# Designing a helical minibinder against an acidic pectinesterase inhibitor surface

Target, a pectinesterase inhibitor domain-containing protein from Pentapetalae: MKYPKPLIYSYLCLLSLFFYSSLPSDLVHQTCQKLADSDPKLKYDFCVAGLESDPKSPTASLKELGAISVMQTISNATYLQSYIFNLLEDIRFDPYSKACLKDCLELYSDATDTLRVALDHFNTKHYSDAKQGFSSAMDASDTCEEGFMEKKGEASPLTKEDDSFFQLCAMDLAFGTILER
Starting binder, a 71-residue minibinder: MSPREKRRRRIRRRAVKMSARLERLRHDYGRDDERVRRLEHLLRSALNYFRRQFPGNEDDERRVRELERAI

This is the structural model for those sequences.
Amino acid sequence: MKYPKPLIYSYLCLLSLFFYSSLPSDLVHQTCQKLADSDPKLKYDFCVAGLESDPKSPTASLKELGAISVMQTISNATYLQSYIFNLLEDIRFDPYSKACLKDCLELYSDATDTLRVALDHFNTKHYSDAKQGFSSAMDASDTCEEGFMEKKGEASPLTKEDDSFFQLCAMDLAFGTILER
Amino acid sequence: MSPREKRRRRIRRRAVKMSARLERLRHDYGRDDERVRRLEHLLRSALNYFRRQFPGNEDDERRVRELERAI
Repeated sequence: MKYPKPLIYSYLCLLSLFFYSSLPSDLVHQTCQKLADSDPKLKYDFCVAGLESDPKSPTASLKELGAISVMQTISNATYLQSYIFNLLEDIRFDPYSKACLKDCLELYSDATDTLRVALDHFNTKHYSDAKQGFSSAMDASDTCEEGFMEKKGEASPLTKEDDSFFQLCAMDLAFGTILER
Repeated sequence: MSPREKRRRRIRRRAVKMSARLERLRHDYGRDDERVRRLEHLLRSALNYFRRQFPGNEDDERRVRELERAI
């Protein structure tokens, strides 16, 4: 007498695997879950919200999702330059904070250039070189925050923005790692 | 000046600034302070990236070794 079950469970398992691999929204969630599991600094909800904000993400391949992530990181660094420039126009910041803001502006300008070079590496499948750029850009957010924390009693006006940029770079690094294999 | 040369000078200049900050923080807080150790890591990371991206310049290589030795 043959085992008549679990034939139904086998089909459901196969359909589940097919369903995950063929659905665009599943790839974003699967990818963000994998990234968040491998890097405790990367937040799943941040990853999903970021990727789903791009209308191309539902039909993107893994490599295309990675490129979307890097382009979002570049846009965020560009936005941060404008944001910090406007903060420098604000007369309420003391001289120390203004010096820190000027340093942060330079850091994010450098990060934008670094990320554009890294994107070229990413698009040509030179993932190791791309990851070097993503890591260098990620350091901009930490270096910016470190400047404010150097002086006791100084509060960073950029902590949320620096954390968001850090998360975007963490996503880029994780895509590079997945695709490098 | 080319975009690549502008980027090289900017990254190098930032590393020099970070080194000066590191010496100041060490004086103020000591070598075991968490802020000092974080800046050491960030500076080392910046120098490694610079060396990989802009190889072959003897003056840069000498300068990078000087900055690394100070860490």

## The site

The target presents a helical surface crowded with acids: D103, E106, D110 and D113 on one stretch, D139, D142, E146 and E150 on another. Between and beside them lie less charged spots such as L107, T114, V117, Q132, G133, S136 and T143.

The binder answers with two helices rich in arginine. On helix 1, R10, R13, R14 and K17 form salt bridges with D110, D113 and E106, while R21 and R24 pair with E150. On helix 2, R38 pairs with D142 and E146, L42 rests against D139, D142 and T143, and Y49 sits among T114, Q132, G133 and S136.

Every structure and every binding effect described here is computed, not measured, so whether any of these designs really binds is unknown. Each candidate is compared with the template, meaning the best design so far.

## Both helices against the acids

The first candidate combines R14L, L42H and Q53L. In the template, the binder's R14 lies against the target's L107 and forms a salt bridge with D110. L42 rests on D139, D142 and T143, and Q53 makes only slight contact with V117 and Q132. Think of this trio as a large predicted downgrade to binding; the template stays as it is. The model finds no reliable placement for the new side chains, so there are no new contacts to read. Losing the positive charge of R14 beside D110 may contribute, but the three edits can't be separated.

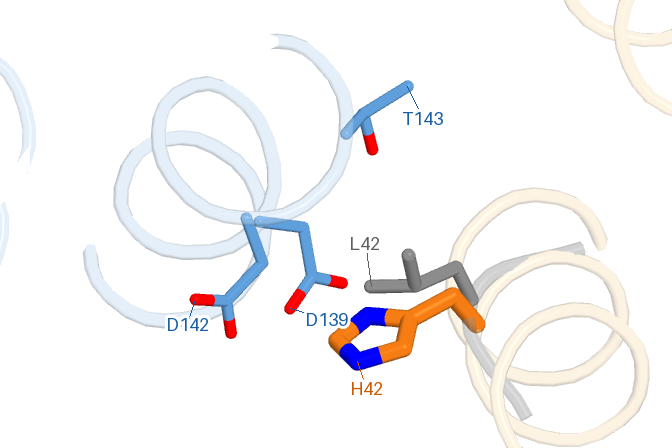
Close-up of L42H laid onto the earlier design's pose, with the old side chain in gray, the new one in orange and target residues D139, D142 and T143 in blue. These views use one predicted model apiece and draw its polar contacts as dashes; the text counts only contacts that most of the models share.

Next comes R7L with Y29F and S45H. R7 lies against the target's V117, Y29 hydrogen-bonds to the backbone of E150, and S45 hydrogen-bonds to D139. Together the edits are expected to improve binding, and all three carry forward into the template. In the model, L7 now rests against D113 and F29 keeps only a light touch on E150. H45 hydrogen-bonds to both S135 and D139 and lies against them. The larger polar side chain of histidine plausibly helps at position 45, though nothing here isolates it from its two companions.

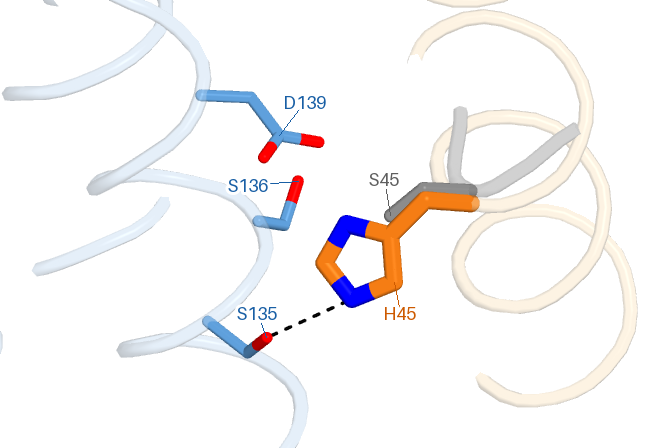
Close-up of S45H beside target residues S135, S136 and D139.

## Helix 3 and position 36

A70G changes a residue on helix 3, where A70 has no steady contact with the target. The consequence for complex formation is predicted to be no real difference, so the template keeps A70. G70 has no steady contact either, which fits the flat result.

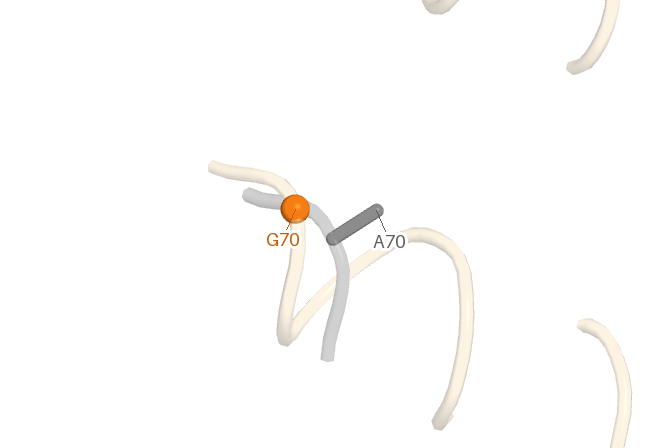
Close-up of A70G, with no target residue close enough to be drawn.

V36S is on helix 2, but V36 also lacks a steady target contact. Think of it as a neutral edit for binding, as far as the model can tell; V36 stays. S36 doesn't gain a contact, so swapping a hydrophobic side chain for a small polar one probably goes unnoticed by the target.

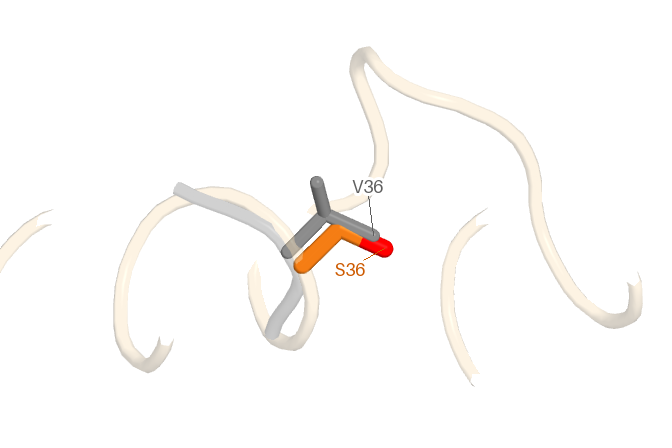
Close-up of V36S, with no target residue near enough to appear.

## The length of helix 2

Y49L replaces the tyrosine that sits against the target's T114, Q132, G133 and S136. The edit is expected to weaken binding severely, and Y49 stays. The model no longer places this part of the interface with any confidence. Leucine is smaller and has no aromatic ring, so it probably can't cover the same patch.

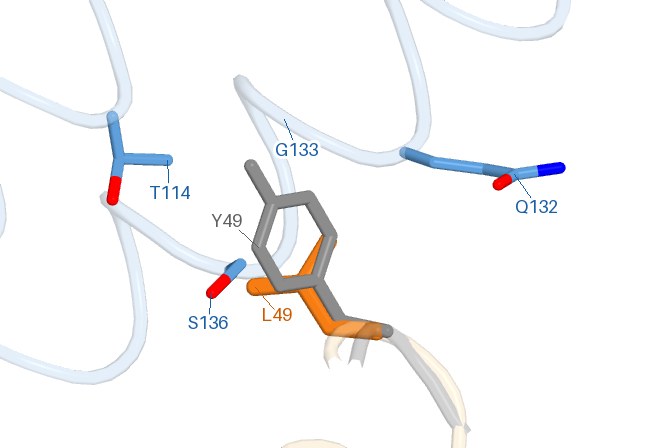
Close-up of Y49L laid onto the earlier design's pose, with target residues T114, Q132, G133 and S136.

R38W is further up the same helix. R38 lies against the target's E146 and forms a salt bridge with it. The consequence for complex formation is a predicted loss, and a large one, so R38 remains in the template. W38 has no dependable modelled position. The likely problem is charge: tryptophan is bulky and neutral, and it can't pair with an acid as arginine does.

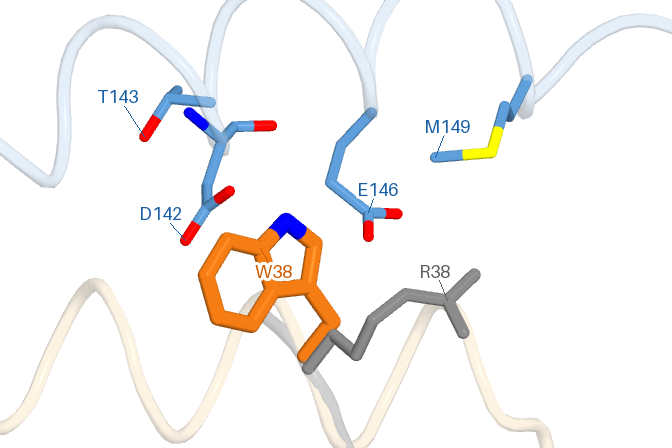
Close-up of R38W laid onto the earlier design's pose, near target residues D142, T143, E146 and M149.

L42I is a gentle-looking edit. L42 rests against the target's D139, D142 and T143, and isoleucine is a hydrophobic residue of the same size. Even so, think of it as a steep predicted downgrade to binding; L42 stays. The model gives I42 no trustworthy contacts, so they can't explain the result. Since size and polarity hardly change, sensitivity to side-chain shape is a reasonable guess, but no more than that.

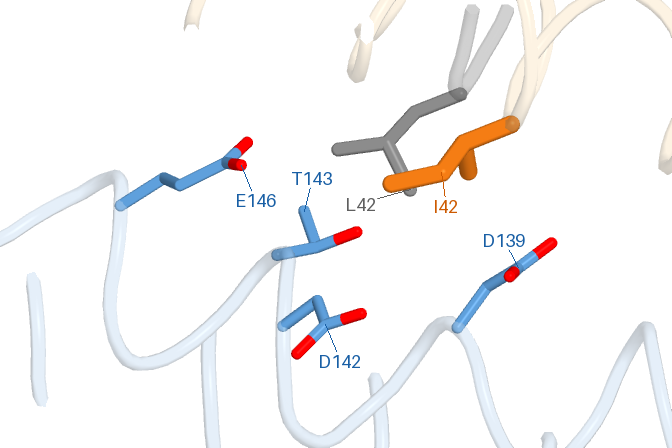
Close-up of L42I with target residues D139, D142, T143 and E146.

## Charged and aromatic anchors

R21H returns to helix 1, where R21 forms a salt bridge with the target's E150. This edit is expected to weaken binding by a wide margin, and the template keeps R21. H21 can't be placed reliably. Histidine is shorter than arginine and mostly uncharged at neutral pH, so it is probably a poor substitute opposite a glutamate.

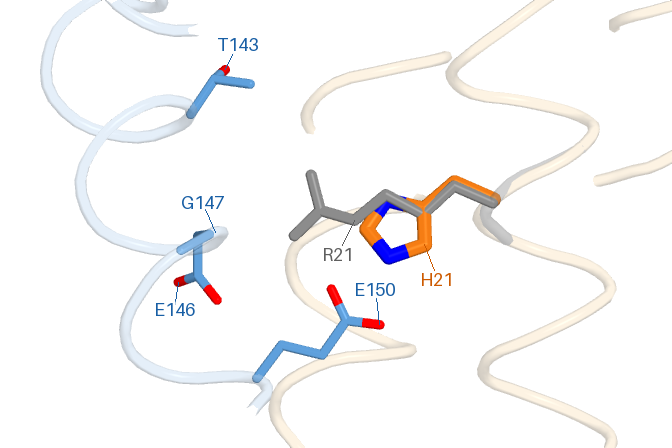
Close-up of R21H laid onto the earlier design's pose, with target residues T143, E146, G147 and E150.

R38K revisits position 38, where R38 still lies against E146 and pairs with it. The consequence for complex formation is a predicted gain, and K38 carries forward. In the new model K38 rests against E146, but the salt bridge is no longer seen, so the contacts alone don't explain the improvement. Lysine does keep the positive charge, which suits this acidic neighborhood.

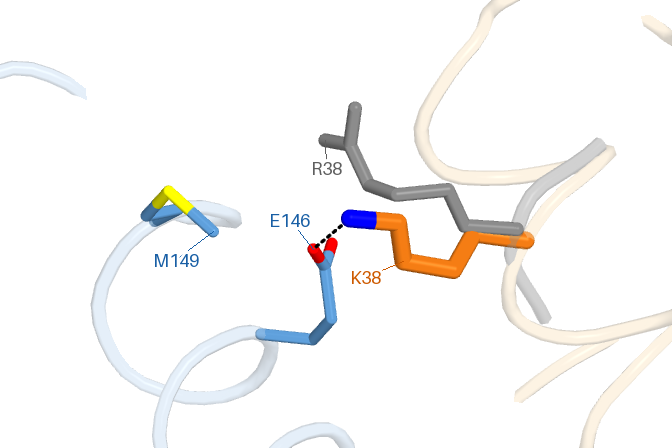
Close-up of R38K beside target residues E146 and M149.

Y49W puts a different aromatic residue against T114, Q132, G133 and S136, the target residues that Y49 covers. Think of it as another large downgrade to predicted binding; Y49 stays. No confident contacts emerge for W49. An aromatic ring by itself doesn't seem to be enough here, and tryptophan's extra bulk may be hard to accommodate.

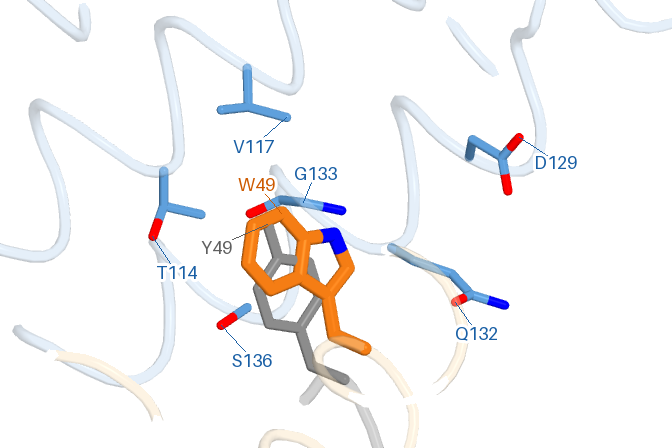
Close-up of Y49W among target residues T114, V117, D129, Q132, G133 and S136.

R21Y tests an aromatic residue where R21 lies against E150 and forms its salt bridge. The edit is expected to weaken binding heavily, so R21 is kept again. Y21 has no dependable placement in the model. Like histidine at this position, tyrosine doesn't offer arginine's full positive charge, and that is the likeliest reason.

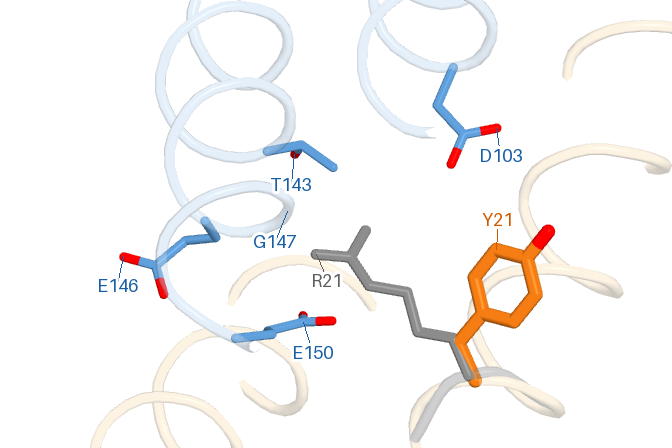
Close-up of R21Y laid onto the earlier design's pose, with target residues D103, T143, E146, G147 and E150.

## The start of helix 1

I11L exchanges one hydrophobic residue for its isomer. I11 makes only glancing contact with the target's T114. The consequence for complex formation is a predicted gain, and L11 joins the template. L11 now rests against D110. With size and polarity nearly unchanged, the difference in shape probably lets leucine settle there.

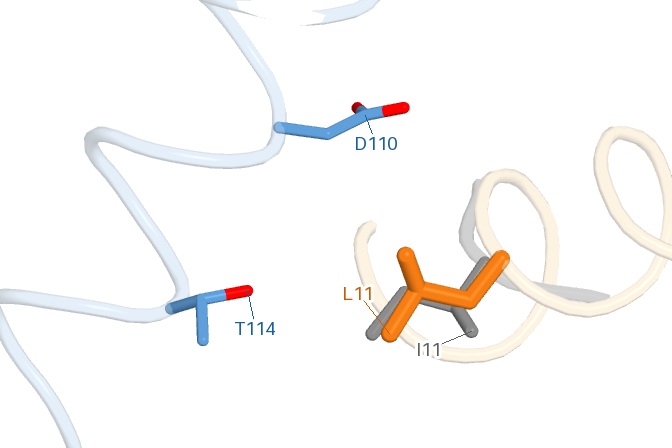
Close-up of I11L near target residues D110 and T114.

R4Y, K6S and D28E arrive together. None of the three original residues, R4, K6 or D28, has a steady contact with the target. Think of the set as an upgrade to predicted binding; all three edits carry forward. Y4 picks up a faint contact with V117, while S6 and E28 still touch nothing steadily. Elsewhere, R21 gains a hydrogen bond to the backbone of E146, R24 a salt bridge with E150, and R35 a hydrogen bond to the backbone of E150. Those gains fit the better result, but they can't be traced to any one edit.

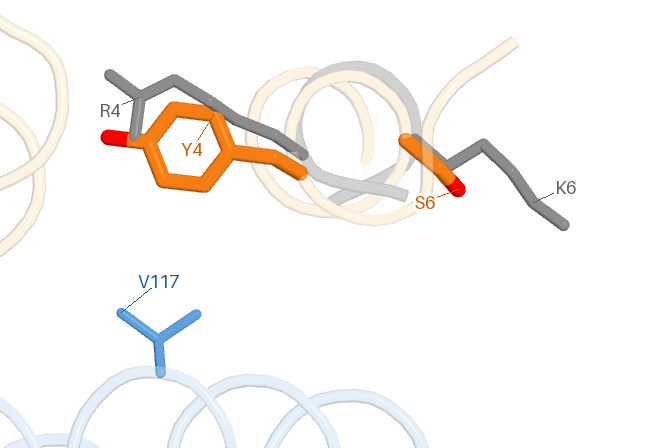
Close-up of R4Y and K6S with target residue V117.

## Across both helices

Another combination brings Y4E, L25F and Y49F. Y4 grazes the target's V117, L25 lies against E150, and Y49 covers T114, Q132, G133 and S136. Together they are expected to weaken binding greatly, so none is kept. Oddly, F49 holds the same contacts as Y49, and F25 reaches E146 as well as E150. E4 touches nothing steadily. R21 gains a salt bridge with D103, L7 meets D110 and F29 rests on E150, but R14 loses its salt bridge with D110, and R21 and R35 lose their backbone hydrogen bonds. Adding a negative charge at position 4 near an acidic surface may hurt, though the edits remain entangled.

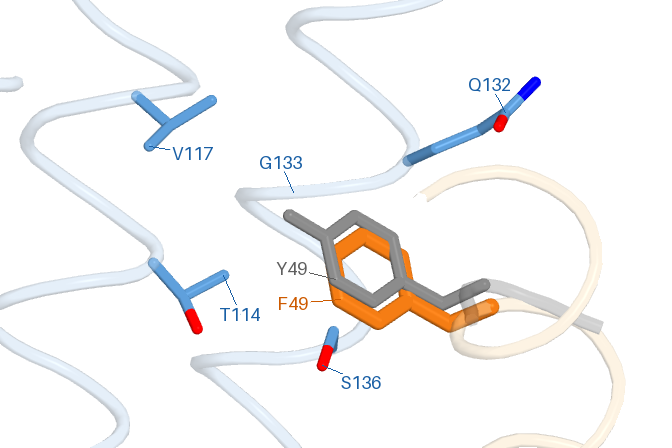
Close-up of Y49F with target residues T114, V117, Q132, G133 and S136.

R14Y changes a residue that now forms salt bridges with D103, E106 and D110 and lies against E106 and L107. The consequence for complex formation is a predicted loss, again a large one, and R14 stays. Y14 does find contacts, resting against L107 and T143 and hydrogen-bonding to T143. They probably can't make up for the lost positive charge among three acids. The backbone hydrogen bonds from R21 and R35 disappear too.

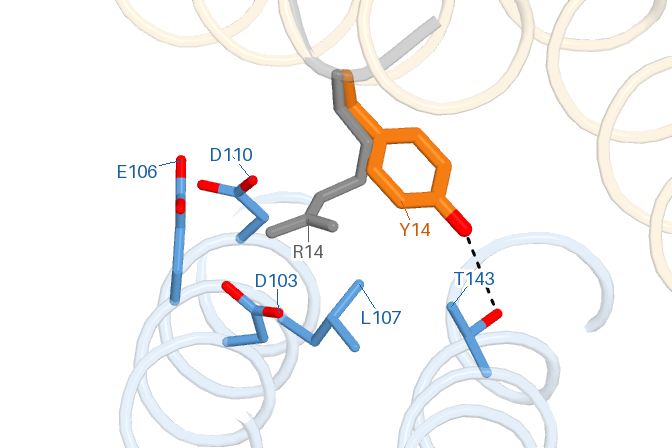
Close-up of R14Y with target residues D103, E106, L107, D110 and T143.

L11V, K17F and H45F form the next candidate. L11 rests against D110, K17 forms a salt bridge with E106, and H45 hydrogen-bonds to S135 and D139 while lying against both. Think of this trio as a drastic predicted downgrade to binding; the template is unchanged. None of the new side chains has a reliable modelled position. K17F trades a positive charge for a neutral ring opposite an acid, a plausible part of the problem, but the candidate doesn't show which edit matters most.

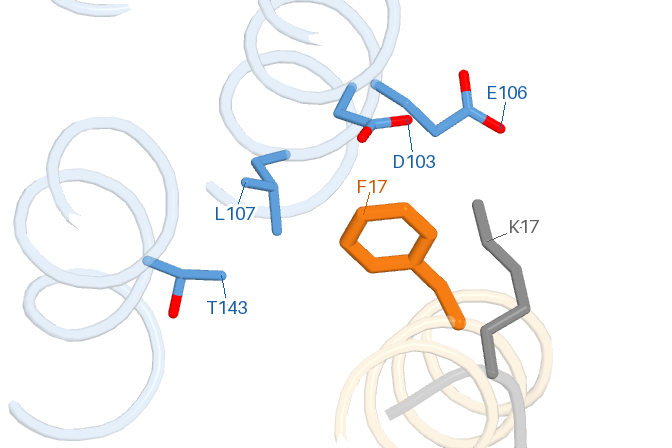
Close-up of K17F near target residues D103, E106, L107 and T143.

## What this target wants from a binder

The template left standing is the overall best, and it is predicted to bind far better than the starting design. It carries R4Y, K6S, R7L, I11L, D28E, Y29F, R38K and S45H.

Final binder: MSPYESLRRRLRRRAVKMSARLERLRHEFGRDDERVRKLEHLLRHALNYFRRQFPGNEDDERRVRELERAI

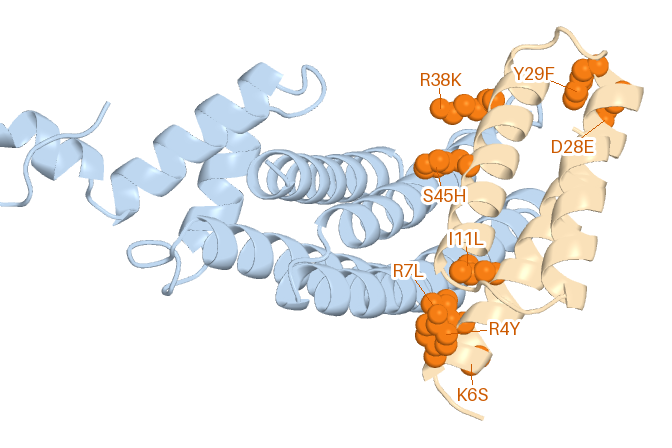
The whole final complex, with the target in pale blue, the binder in pale orange and the side chains that differ from the start as orange spheres.

The predictions favor positive charge facing the acids. R14 and R21 are the clearest cases: every replacement tried there is neutral or mostly so, and every candidate carrying one fares far worse. R10, R13, K17 and R24 make similar salt bridges, but only K17 is tested, and only in a group. Position 38 seems to need a positive charge too, with lysine preferred to arginine and tryptophan strongly disfavored.

Between the charges, shape seems to count. Leucine is favored over isoleucine at 11 and 42, and tyrosine at 49 over leucine or tryptophan. Phenylalanine at 49 keeps the contacts but appears only in a losing group, so its own effect is open. Histidine at 45 looks promising for its hydrogen bonds to S135 and D139, with the same caution about grouped edits.

What to avoid, then, is giving up a positive charge beside D103, E106, D110, E146 or E150, or assuming that a similar hydrophobic residue will fit equally well. Positions 36 and 70, which don't touch the target, look tolerant of the small changes tried, so they are better places to adjust other properties than to seek affinity.